# Fitting a minibinder to a pyridoxamine 5'-phosphate oxidase family protein

The site on this pyridoxamine 5'-phosphate oxidase family protein mixes a small hydrophobic patch with acidic side chains, arginine-bearing loops and exposed backbone. A binder must cover the nonpolar surface while compensating the polar groups for the water it displaces. All structures and binding effects described here are computed rather than measured.

Target sequence: MKGLRDYFENKRGTGVMSTADKDGKVNASIYSRPHFMEDGSVAFIMSDRLTHHNLLSNPHAAYLFMEEGLGYKGKRLYLTKIREEKNKDLIQSLSRRGYRNEKTGARFLVVFQVDKVMPLIGAGDETEG

Starting binder sequence: NKREIIQQIKLLIRMLIRLIKGEDPYPGGGYDSEDAPPPNKLPPLTPEEMRRKRRIIIRTIIKLIRELLA

Backbone model:
Amino acid sequence: MKGLRDYFENKRGTGVMSTADKDGKVNASIYSRPHFMEDGSVAFIMSDRLTHHNLLSNPHAAYLFMEEGLGYKGKRLYLTKIREEKNKDLIQSLSRRGYRNEKTGARFLVVFQVDKVMPLIGAGDETEG
Amino acid sequence: NKREIIQQIKLLIRMLIRLIKGEDPYPGGGYDSEDAPPPNKLPPLTPEEMRRKRRIIIRTIIKLIRELLA
């Protein structure tokens, strides 16, 4: 997991979080790179919107990260929610500036285990049968 | 629990080290949420914003250490 942390700390790009409700109805939203815990779990700060709502009933998520630049490099993380942290001081410390200094929504620090890591695309073409 | 607190402290210390070096505590910048984001136009943190973040992180680390030792 240290290689994954170093990767995300040193790569710029666009991230998309995908979740689904209990019936499998899907959602996708923009999320910045995860915060890495020392044990290899990852955390995202989420507002009280559809992504967080879906995770209340369905803990599975996929996080797609595409590096900026050419070549379609990146990673896909397959995630399972394991907890939410409620410590407001911790959330405030970890919060990036945010889209617009918004202070009106509830914020949640959602922690996931990383189930699987895959490349974004490219190298997998060799295995198509 | 105690293992989780230690991990939280370690994460915050890494962010603090970046701030002490005059760097953005989040390499690459970005947004934390799915709120309707603008085009990629957010400026870098100002020195004032960095000082404020430093204070918040230090206070949080101190509180977490107190919880760990309680």

The 70-residue binder meets the site with two helices and the long loop between them. Each variant is compared with the parent, the best design so far.

## Loop contacts around the target's arginines

Alanine 36 to aspartate, when placed in the parent, leaves predicted binding where it was. The alanine only grazes target Tyr99, whereas the aspartate forms a salt bridge with target Arg100. The new pairing may merely repay the cost of taking both charges partly out of water. Alanine stays.

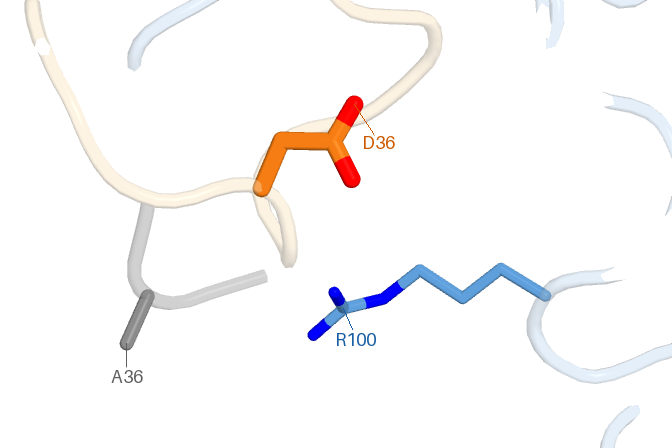
Alanine 36 to aspartate beside target Arg100, with the old binder overlaid on the new pose, the old side chain gray, the new one orange and the target blue. Throughout, dashed lines are the polar contacts of just the one model drawn; only those that persist from model to model count as bonds in the text.

The tyrosine 26 to phenylalanine variant should bind the target more tightly than the parent. Both rings rest against target His35, Leu94, Ser95 and Arg96, but phenylalanine gives up the hydroxyl's hydrogen bonds to the backbone of target residues 93 to 95. Those bonds may not have been worth the cost of burying a polar group. Binder Arg14 also switches its salt bridge from target Glu9 to Glu38. This variant becomes the parent.

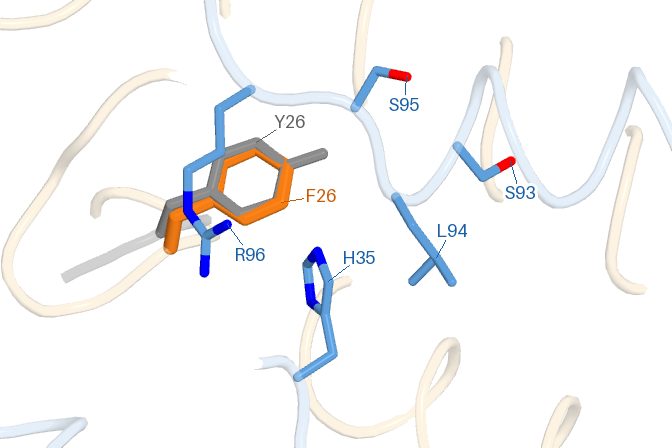
Tyrosine 26 to phenylalanine among target His35, Ser93, Leu94, Ser95 and Arg96.

With aspartate 35 changed to alanine, the interface is predicted to become neither stronger nor weaker. The aspartate forms a salt bridge with target Arg49 and lies against target Arg100, while alanine only brushes Arg49. These contacts appear to contribute little overall, and the parent is kept.

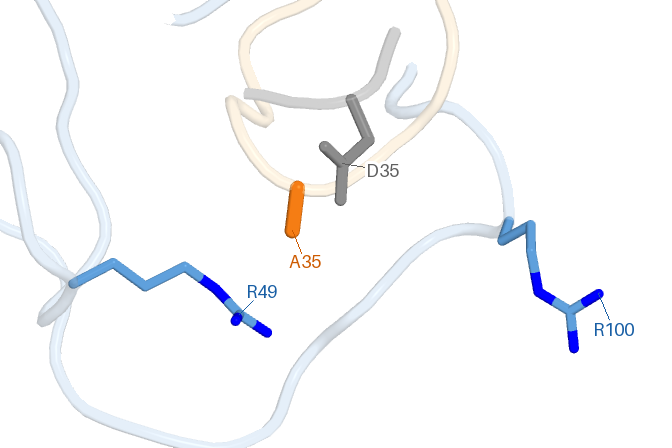
Aspartate 35 to alanine near target Arg49 and Arg100.

Change aspartate 35 to asparagine, and the binder is expected to bind as before. The amide preserves the shape but loses the salt bridge, making only faint contact with target Ile30 and Arg49. Together, the two replacements suggest that this charge is dispensable. Neither is carried forward.

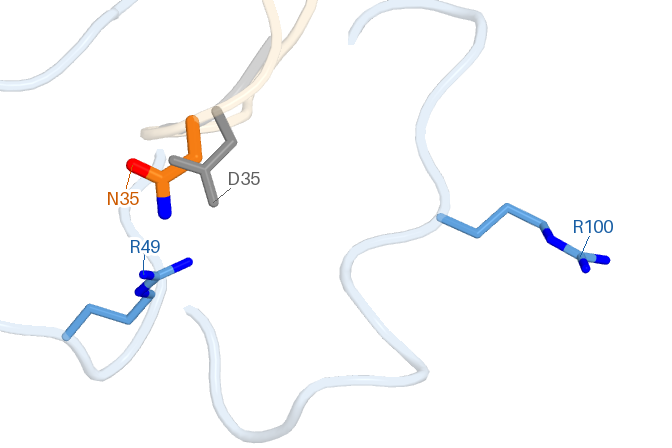
Aspartate 35 to asparagine near target Arg49 and Arg100.

The proline 39 to asparagine variant binds the target better, according to the prediction. Proline lightly touches target Thr14 and asparagine has no consistent partner, so direct contacts do not explain the gain. Removing proline's constraint may let the loop settle differently: binder Gly28 gains a backbone hydrogen bond with target Glu9, and binder Asp32 a hydrogen bond to target His35. Asn39 joins the parent.

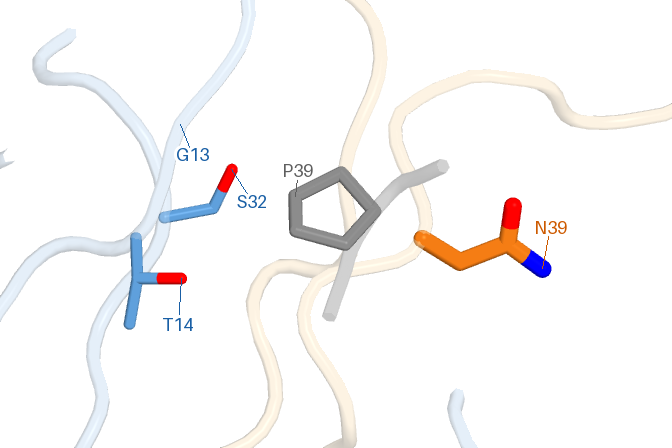
Proline 39 to asparagine near target Gly13, Thr14 and Ser32.

## The second helix

Consider isoleucine 56 to glutamate. Predicted verdict: neutral. Isoleucine sits against target Gln92 and Ser93. Glutamate keeps the Gln92 contact, adds a hydrogen bond to it and bonds to Ser93 through its own backbone, while binder Asp35 loses its salt bridge with target Arg49. This polar surface seems to accept either chemistry, and isoleucine remains.

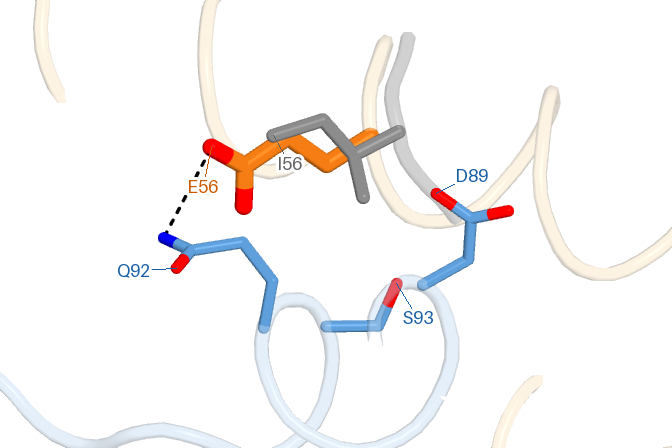
Isoleucine 56 to glutamate beside target Asp89, Gln92 and Ser93.

Lysine 63 to arginine, introduced into the parent, leaves computed binding about unchanged. Either side chain lies against target Asp89 and forms a salt bridge with it, so the broader charged group of arginine apparently adds little. Lysine is retained.

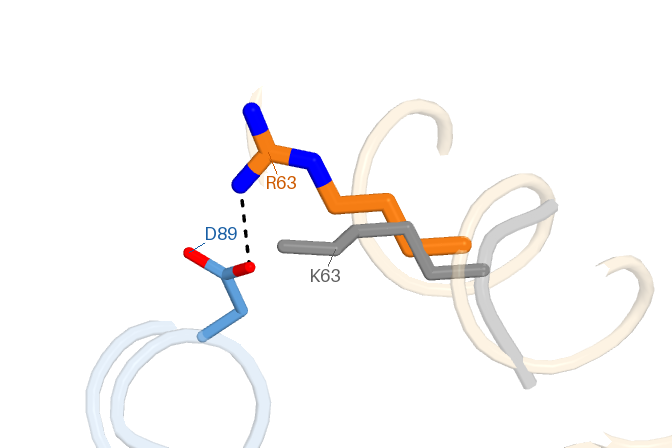
Lysine 63 to arginine opposite target Asp89.

The arginine 59 to alanine variant should bind about as well as the parent. A salt bridge with target Asp89 and a hydrogen bond to target Gln92 disappear, and alanine makes no lasting contact. Binder Lys63, which also pairs with Asp89, may make the arginine redundant. The mutation is not adopted.

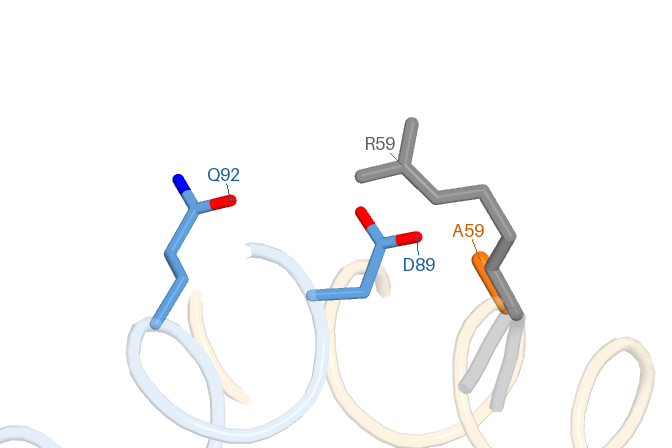
Arginine 59 to alanine near target Asp89 and Gln92.

## The middle of the loop

With glutamate 34 changed to glutamine, the modelled interface becomes weaker. Glutamate forms hydrogen bonds with target Ser29, Tyr31 and Thr51 and a salt bridge with target Arg49. Of these bonds, glutamine keeps only the one to Ser29. A cluster of hydroxyls beside a positive charge plausibly suits a carboxylate better than an amide, and glutamate stays.

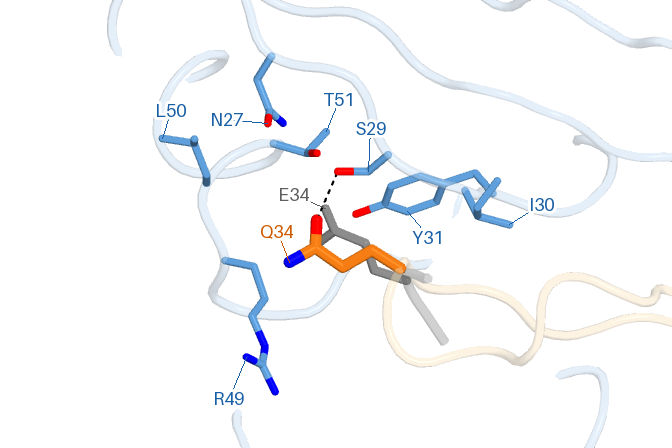
Glutamate 34 to glutamine amid target residues including Ser29, Tyr31, Arg49 and Thr51.

Change asparagine 40 to glutamate, and the binder is predicted to bind about as readily as before. Asparagine touches target Arg12 and bonds to the backbone of target Gly13. Glutamate bonds to Arg12 through its backbone, without forming a salt bridge. Binder Asn39 takes over the Gly13 bond, which may offset the loss. The parent is unchanged.

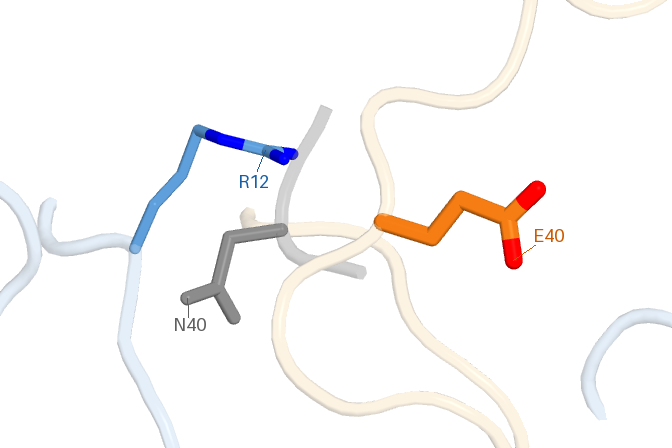
Asparagine 40 to glutamate beside target Arg12, with the old binder overlaid on the new pose.

The proline 27 to histidine variant binds the target worse, by prediction. Proline rests on target Glu9, whereas histidine lies against target Arg33. The binder shifts on the target, and its Gly28 loses the backbone bond to Glu9. Proline, which is kept, may hold this stretch in a useful shape.

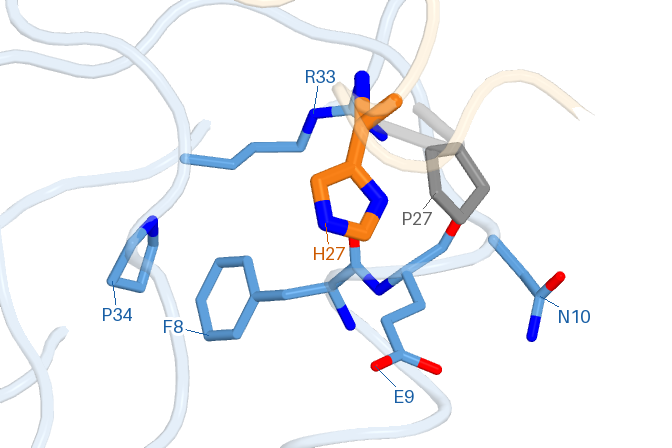
Proline 27 to histidine near target Phe8, Glu9, Asn10, Arg33 and Pro34.

Consider serine 33 to glutamate. Predicted verdict: gain. Both residues touch target Tyr99 and bond to its backbone, but glutamate contacts target Gly98 in place of Glu102. The longer, acidic side chain may fit this arginine-rich target loop better, though no new salt bridge appears and the cause is uncertain. Glu33 is carried forward.

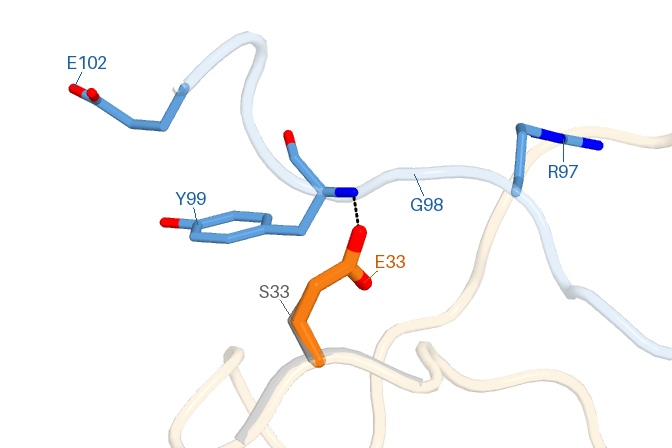
Serine 33 to glutamate beside target Arg97, Gly98, Tyr99 and Glu102.

Aspartate 32 to glycine, when placed in the new parent, shifts predicted binding unfavorably. Aspartate bonds to target His35, touches target Ile45 and engages target Arg96 through both a salt bridge and a bond to its backbone. Glycine keeps none of this, and the binder's pose changes. Lost anchoring and added flexibility could both contribute, and aspartate remains.

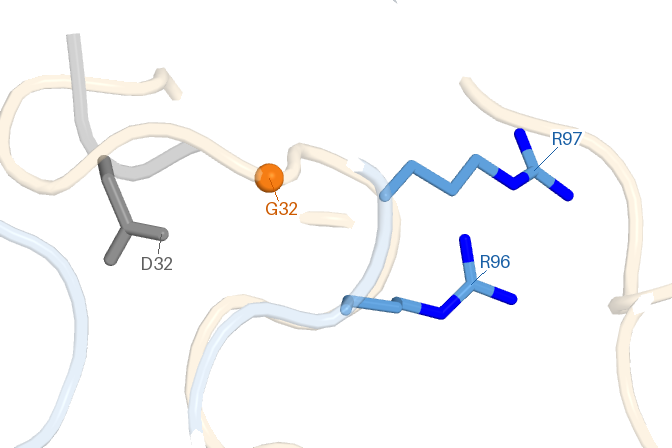
Aspartate 32 to glycine near target Arg96 and Arg97, with the old binder overlaid on the new pose.

The glutamate 34 to glutamine variant, now made alongside Glu33, is expected to bind less tightly than the parent. This time glutamine retains the hydrogen bonds to target Ser29, Tyr31 and Thr51, but loses both packing and the salt bridge with target Arg49. Both glutamine variants lack that bridge, which points to charge as the important feature. Glutamate again stays.

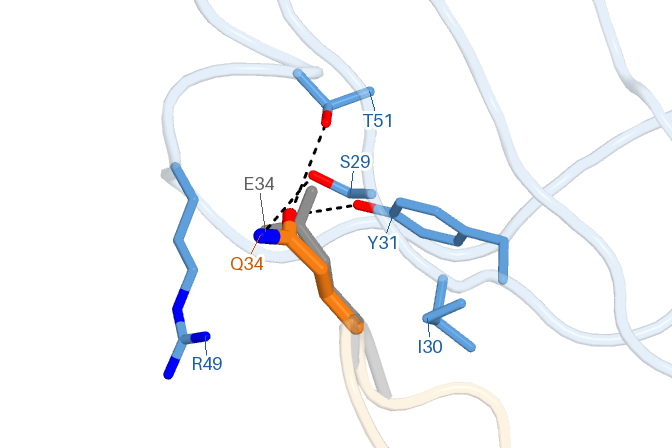
Glutamate 34 to glutamine among target Ser29, Ile30, Tyr31, Arg49 and Thr51.

## The first helix and the start of the loop

With methionine 15 changed to asparagine, the interface is predicted to weaken. Methionine presses against target Leu94, which the shorter, polar asparagine scarcely reaches. Poorer coverage of the hydrophobic patch is a likely cause, although contacts also change elsewhere. Methionine is retained.

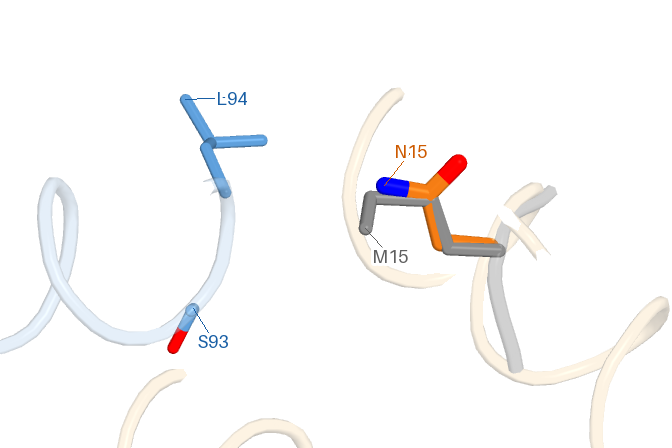
Methionine 15 to asparagine beside target Ser93 and Leu94.

Change glycine 28 to tryptophan, and the binder is expected to bind less readily. Glycine uses its backbone to bond with target Glu9 and Arg33. Tryptophan keeps the Arg33 bond and spreads over target Glu9, Asn10, Arg12 and Arg33, but a side-chain bond replaces the backbone pairing with Glu9. Binder Glu34 also loses its bond to target Tyr31. The bulky residue may strain the loop despite the added contact, and glycine stays.

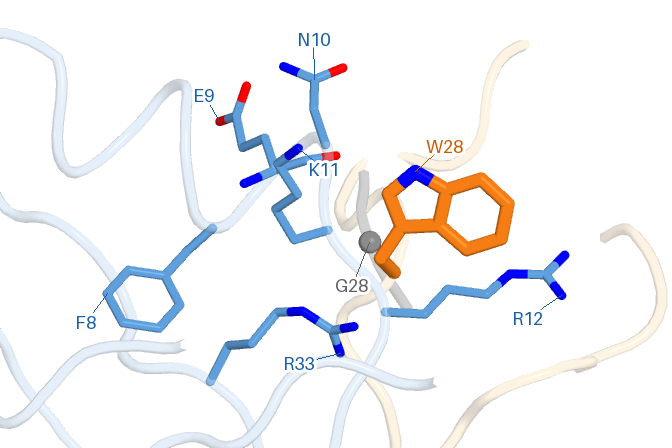
Glycine 28 to tryptophan near target Phe8 through Arg12 and Arg33.

## The interface as a whole

The best design combines tyrosine 26 to phenylalanine, proline 39 to asparagine and serine 33 to glutamate. It is predicted to bind far better than the starting design, and its interface is modelled with confidence.

Final binder sequence: NKREIIQQIKLLIRMLIRLIKGEDPFPGGGYDEEDAPPNNKLPPLTPEEMRRKRRIIIRTIIKLIRELLA

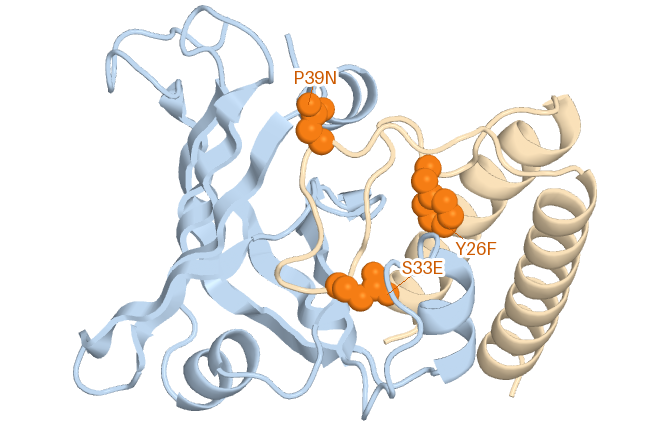
The final complex, with the target pale blue, the binder pale orange and the side chains that differ from the start as orange spheres.

The predictions favor a binder that covers target Leu94 with nonpolar side chains, here Met15 and Phe26, and anchors its loop with acids: Asp32 against target His35 and Arg96, and Glu34 against target Arg49 and the nearby hydroxyls. They prefer glutamate to serine at binder position 33. Loop shape also seems to matter, with proline favored at position 27, glycine at 28 and asparagine over proline at 39.

Binder positions 35, 36, 40, 56, 59 and 63 tolerate the replacements tried, even when salt bridges come or go, so an extra contact alone is a poor guide. The predictions argue against removing the acids at 32 and 34, placing a short polar residue at 15, or putting bulky aromatic side chains at 27 and 28, where they favor a compact loop whose backbone can pair with the target's.